# Fitting a minibinder to the FAD-binding domain of an Arabidopsis oxidase

The binder covers a stretch of β-sheet and its neighbouring loops on the FAD-binding FR-type domain of probable respiratory burst oxidase homolog protein I from Arabidopsis thaliana. This surface mixes valine, tyrosine, proline and leucine with a histidine and several lysines and arginines.

Target sequence: SRLYTVEICKVVIYPGNVVVLRMSKPTSFDYKSGQYVFVQCPSVSKFEWHPFSITSSPGDDYLSIHIRQRGDWTEGIKKAFSVVCHAPEAGKSGLLRADVPNQRSFPELLIDGPYGAPAQD

The starting design is a 73-residue minibinder that meets this surface with its second and third helices.

Starting sequence: MNKAEPMSKEEALKILENHEENKEEFSAEEFARIAAIFDQLGDEMLGFRFLDLMVEFFEDGDEEAYKELKKLL

All structures and changes in binding described here are computed, not measured. Each mutant is made from, and compared with, the working design, meaning the best design so far. Substitutions always refer to the binder.

## Mutant 1: F31Y, D52T, E59L

What happens when F31 in helix 2 gains a hydroxyl and helix 3 gives up two acids?

Result: Predicted affinity falls. In the working design, F31 rests against target P15 and L95, D52 hydrogen-bonds to target Y14 and H66, and E59 bonds to target S93 and R97. The mutant cannot be placed reliably, so lost polar pairing is only a possible cause.

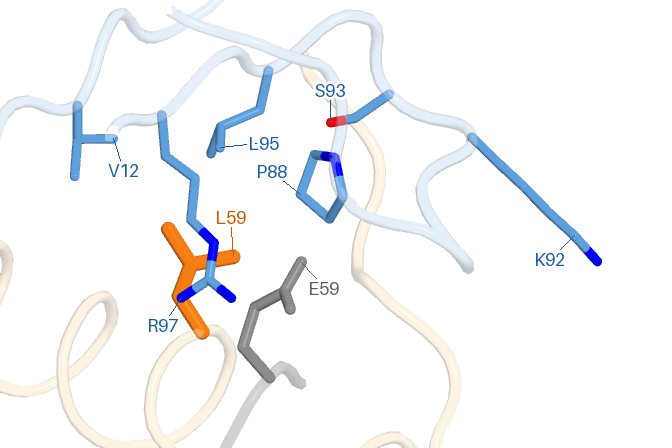
E59L near target P88, S93, L95 and R97, with the old side chain gray, the new one orange and target residues blue. Dashes in these pictures mark polar contacts in a single prediction; the text goes by what most predictions agree on, which may be fewer bonds.

## Mutant 2: F38E, E44W, F58A

How does the binder fare with two phenylalanines replaced and a tryptophan at 44?

Result: The substitutions are predicted to destabilize the complex severely. F38 had covered target G16, V18 and R68, E44 had paired with target R70, and F58 had touched target S93. No dependable pose emerges, and the three effects cannot be separated.

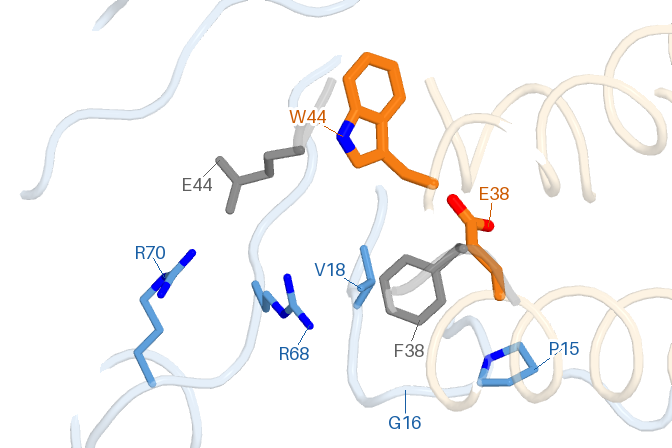
F38E and E44W, laid onto the earlier design's pose, near target G16, V18, R68 and R70.

## Mutant 3: V55E

What does a charge do in place of this helix 3 valine?

Result: V55E is expected to enhance affinity. Valine touched only target Y14. Glutamate keeps that contact, reaches target L95 and forms salt bridges with target K10 and R97. Its methylene groups probably suit the nonpolar patch while its carboxylate meets the basic residues alongside. Binder E59 loses its own bridge to target R97, and binder E25 and F26 engage target K92. This becomes the working design.

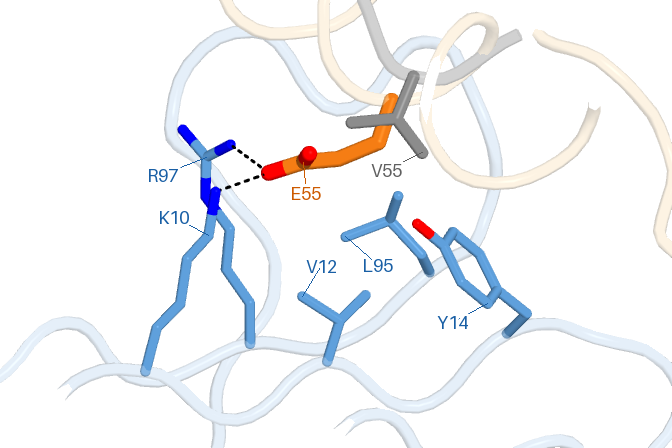
V55E among target K10, V12, Y14, L95 and R97.

## Mutant 4: E25D, F26I

What follows from a shorter acid and a branched side chain in the loop before helix 2?

Result: The modelled interaction gets stronger. E25 lay against target G91 and K92, whereas D25 forms a salt bridge with that lysine. I26 keeps the contact with target S93, and the backbone hydrogen bond to target K92 passes from binder residue 26 to A28. The loop may sit better, though neither substitution is tested alone. Both are carried forward.

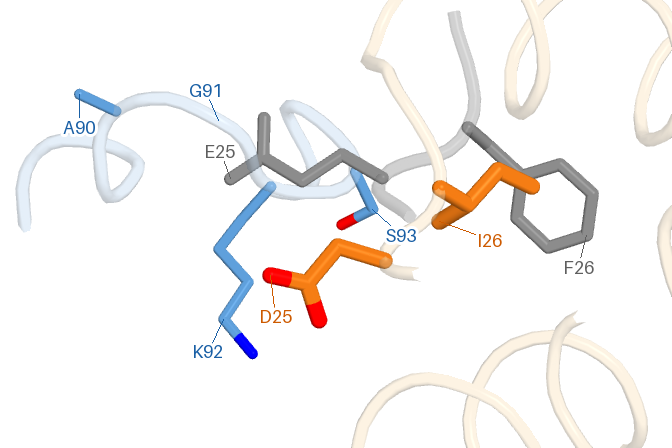
E25D and F26I beside target A90, G91, K92 and S93.

## Mutant 5: A28Y, E55V

What if helix 2 gains a tyrosine while position 55 returns to valine?

Result: Predicted affinity falls sharply. Y28 touches target P15, G94 and L95 but lacks alanine's backbone bond to target K92. V55 retains only target Y14, giving up the bridges to K10 and R97. Mutant 3 suggests that the reversal explains at least part of the loss.

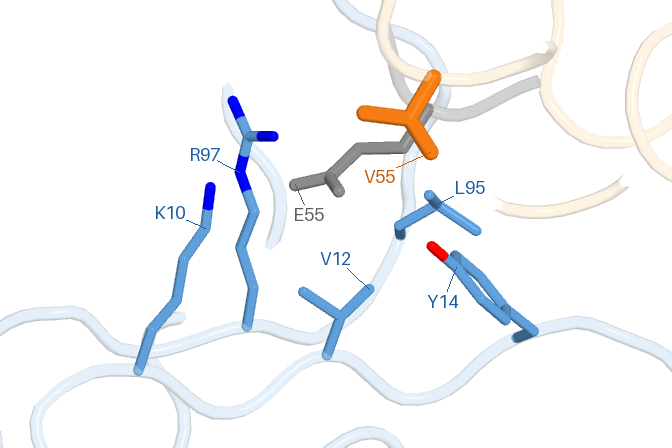
E55V among target K10, V12, Y14, L95 and R97.

## Mutant 6: D25E, F38Y, E59V

How does restoring E25 combine with tyrosine at 38 and valine at 59?

Result: Together they are predicted to strengthen binding. V59 gives up glutamate's hydrogen bond to target S93 and settles against target P88 and L95, plausible partners for a small nonpolar group. Y38 keeps target V18 but not R68, and E25 loses the bridge to target K92. The contacts do not clearly explain the gain or single out a cause. All three substitutions enter the working design.

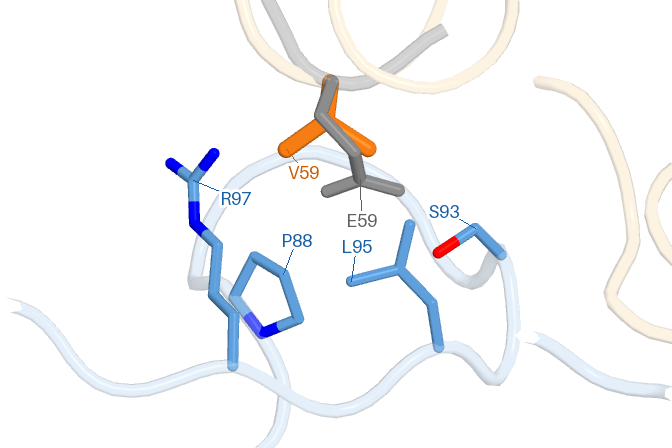
E59V beside target P88, S93, L95 and R97.

## Mutant 7: D39S, D52W

What comes of exchanging two interface aspartates for serine and tryptophan?

Result: The pair is expected to reduce affinity greatly. D39 had formed a salt bridge with target R68, and D52 a hydrogen bond with target H66. Serine lacks the charge and tryptophan may crowd the sheet, but the mutant's placement is too uncertain to confirm either idea.

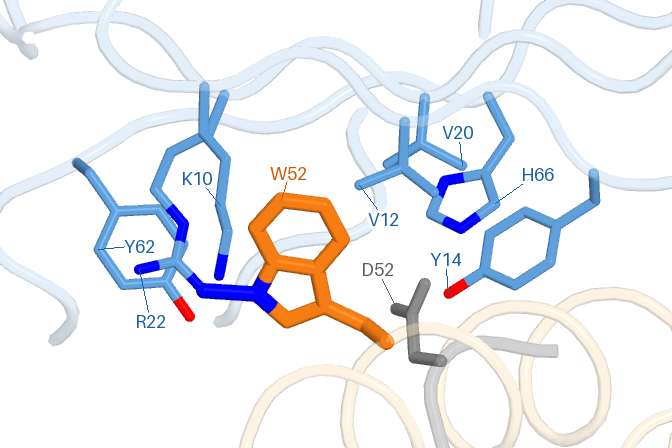
D52W near target V12, Y14, V20 and H66.

## Mutant 8: I26W, F31I

What happens when the loop gains an aromatic residue and helix 2 loses one?

Result: The modelled interaction gets much weaker. I26 only grazed the target, but F31 nestled among target Y14, P15, S93 and L95. Neither replacement holds a lasting contact, and binder A28 loses its backbone bond to target K92. Removal of the F31 ring is a likely cause, although W26 may contribute.

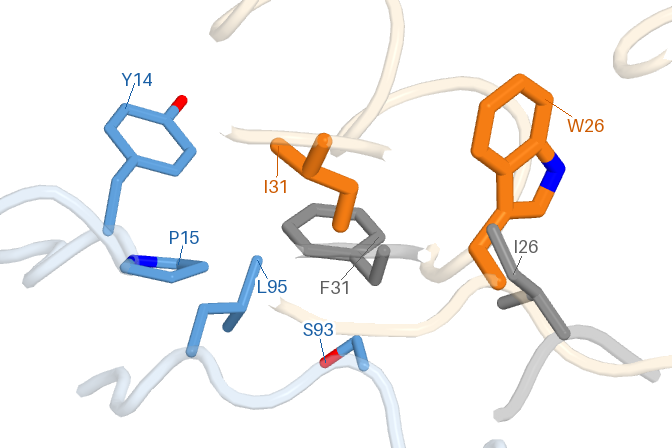
F31I and I26W with target Y14, P15, S93 and L95.

## Mutant 9: F48L

How does leucine compare with phenylalanine at this helix 3 position?

Result: F48L is predicted to weaken binding. Phenylalanine lay against target H66 and R68, while leucine reaches only the histidine. Binder E44 also loses its bridge to target R70. A broad, flat ring probably spans the histidine and arginine better.

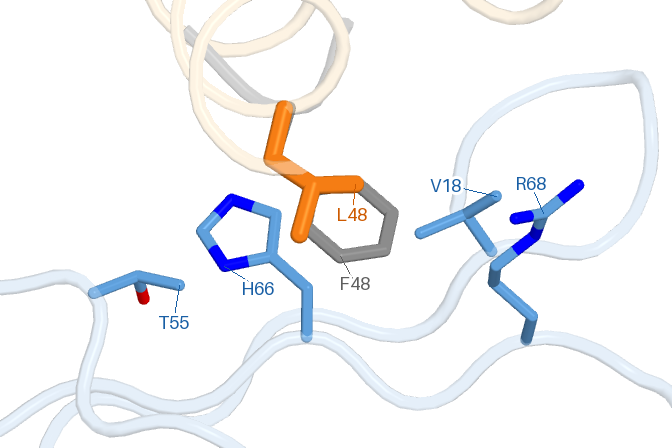
F48L near target V18, T55, H66 and R68.

## Mutant 10: Y38K, D39Q, K67E

What is the effect of redistributing charge on helices 2 and 4?

Result: Predicted affinity falls. K38 loses tyrosine's contact with target V18, and Q39 makes a hydrogen bond to target R68 where aspartate made a salt bridge. Binder position 67 has no stable contact before or after, so the helix 2 substitutions are the likelier causes.

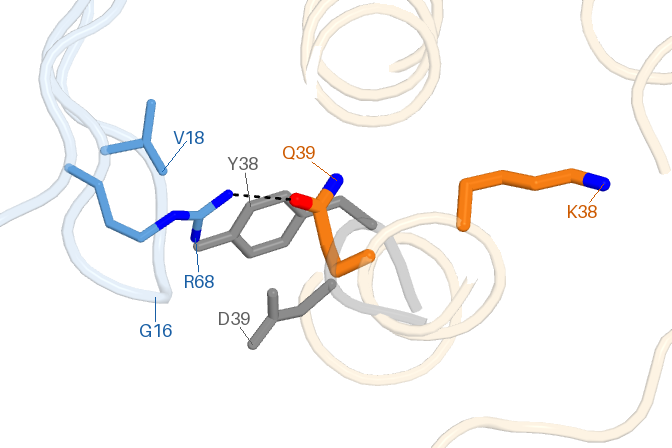
Y38K and D39Q near target G16, V18 and R68.

## Mutant 11: M1Y, V59W

What do large aromatic residues do at the N-terminus and position 59?

Result: They are predicted to destabilize the complex markedly. Binder residue 1 only brushes the target in either form. W59 keeps valine's contacts with target P88 and L95 and adds R97. Tryptophan may be too bulky here, but the contacts themselves do not explain the drop.

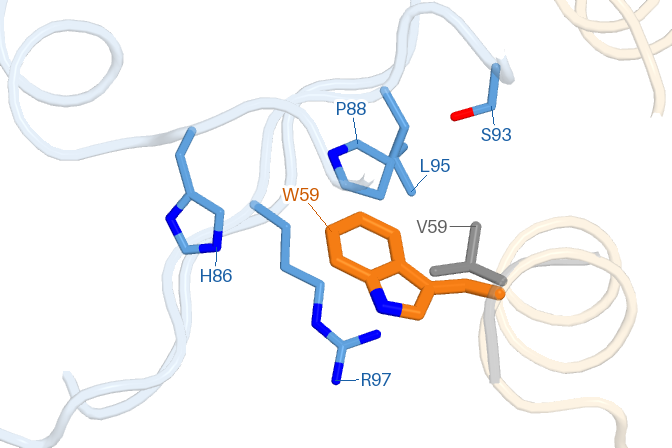
V59W beside target H86, P88, L95 and R97.

## Mutant 12: N2K, F48Y

What changes with lysine at position 2 and a hydroxyl on the ring at 48?

Result: Predicted affinity is about the same. Y48 keeps target H66 and R68 and adds T55, consistent with a site that accepts either ring. K2 loses asparagine's marginal contacts, and binder E44 loses its bridge to target R70. The working design stays as it is.

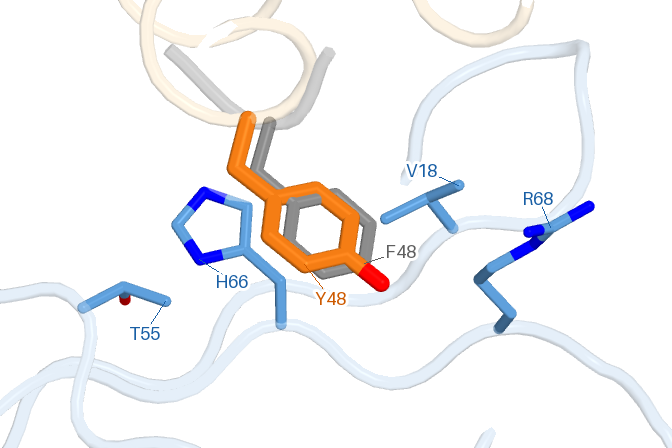
F48Y near target V18, T55, H66 and R68.

## Mutant 13: F31V, E44I

How do branched aliphatic side chains serve at positions 31 and 44?

Result: A large fall in affinity is predicted. Of phenylalanine's partners, V31 retains only target S93. I44 touches target R68 but cannot reproduce glutamate's bridges to R68 and R70, and binder D39 loses its bridge too. Poorer nonpolar coverage and lost charge pairing may both contribute.

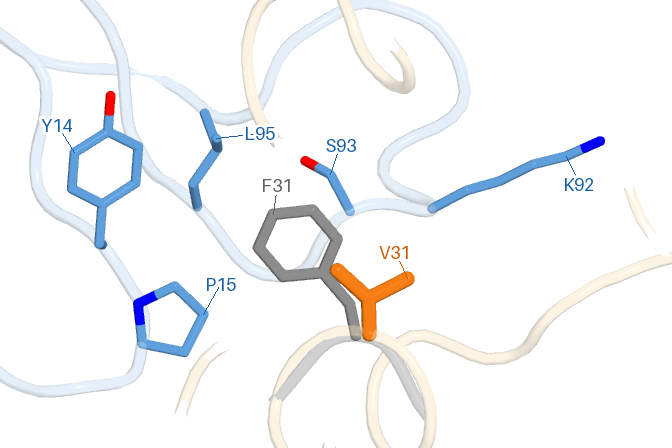
F31V near target Y14, P15, S93 and L95.

## Mutant 14: N2L, F48L, V59E

What if leucines at 2 and 48 accompany a return to glutamate at 59?

Result: The combination is predicted to weaken binding greatly. N2 was peripheral, whereas F48 covered target H66 and R68, and V59 met target P88 and L95. The mutant has no trustworthy pose to inspect. F48L alone costs less, suggesting that one or both of the other substitutions add to the loss.

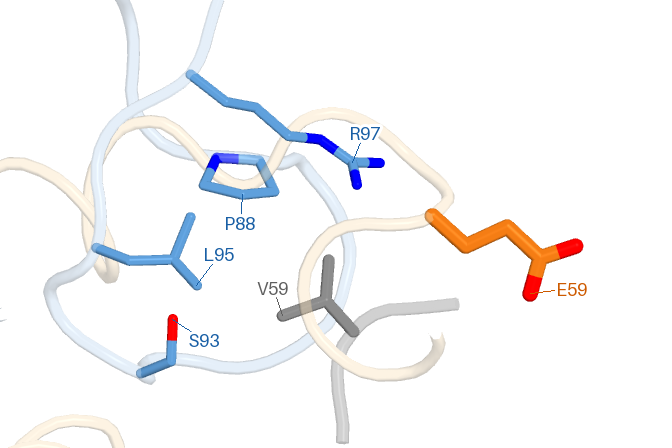
V59E, laid onto the earlier design's pose, beside target P88, S93, L95 and R97.

## Mutant 15: M1Q, V59D

How does the binder respond to glutamine at position 1 and a short acid at 59?

Result: The modelled interaction gets weaker. Q1 loses methionine's faint contact with target G16. D59 hydrogen-bonds to target K92 and S93 and bridges to R97, but leaves target P88 and L95. Binder A28 also loses its backbone bond to target K92. The new polar bonds may not repay these losses and the cost of stripping water from the acid.

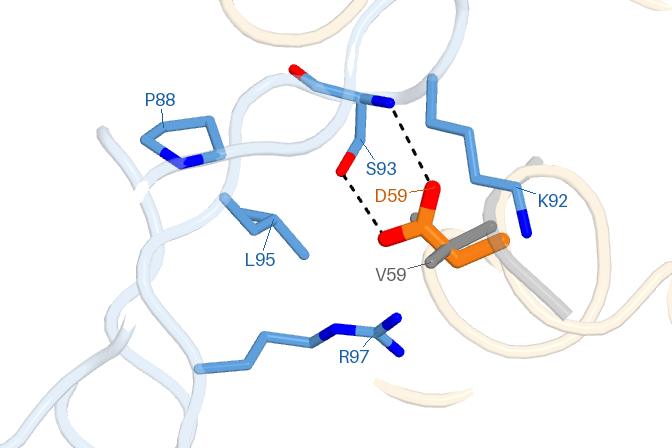
V59D among target P88, K92, S93, L95 and R97.

## Mutant 16: D39T

What happens when this helix 2 aspartate alone becomes threonine?

Result: D39T is expected to reduce affinity sharply. The salt bridge to target R68 disappears, and threonine finds no regular partner. The binder shifts, gaining contacts along helix 3, but F31 leaves target Y14 and P15, and A28 loses its bond to target K92. The aspartate probably helps hold helix 2 in position.

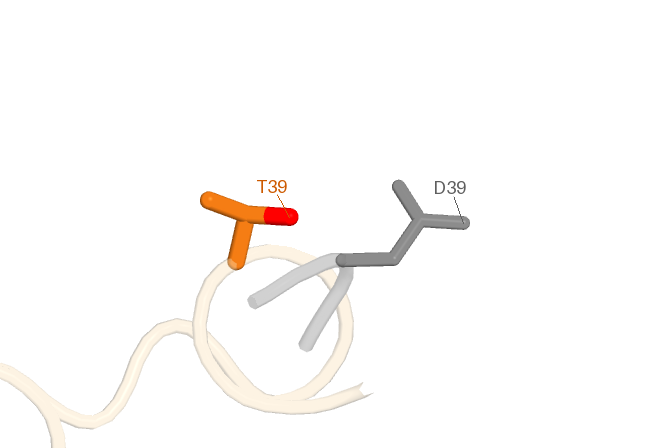
D39T, with the old binder laid onto the new pose.

## The final design

The best design overall is mutant 6. It differs from the start by F26I, F38Y, V55E and E59V, its predicted affinity is far higher, and its interface is modelled with confidence.

Final sequence: MNKAEPMSKEEALKILENHEENKEEISAEEFARIAAIYDQLGDEMLGFRFLDLMEEFFVDGDEEAYKELKKLL

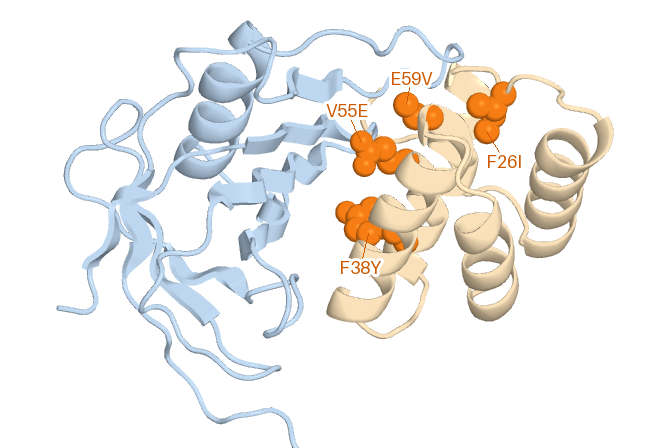
The final complex, with the target pale blue, the binder pale orange and side chains that differ from the start as orange spheres.

## What this target wants from a binder

The predictions favor acids placed against the target's basic residues. Single substitutions give the clearest support to binder D39, facing target R68, and E55, between target K10 and R97. Binder E44, paired with target R68 and R70, and D52, bonded to target H66, also look worth keeping, though they are changed only in combinations.

They also favor aromatic rings over the sheet and adjacent loops. Binder position 48 suits phenylalanine, and apparently tyrosine, against target H66 and R68. Combined substitutions point to phenylalanine at 31, among target Y14, P15 and L95, and a ring at 38 over target V18. They likewise suggest a small nonpolar residue at 59, beside target P88 and L95, and preserving the backbone bond from binder A28 to target K92.

The predictions argue against neutral residues at binder position 39, valine at 55 and leucine at 48. With less certainty, they argue against aliphatic residues at 31, charge at 38, and bulk or an acid at 59, even where the replacement adds contacts.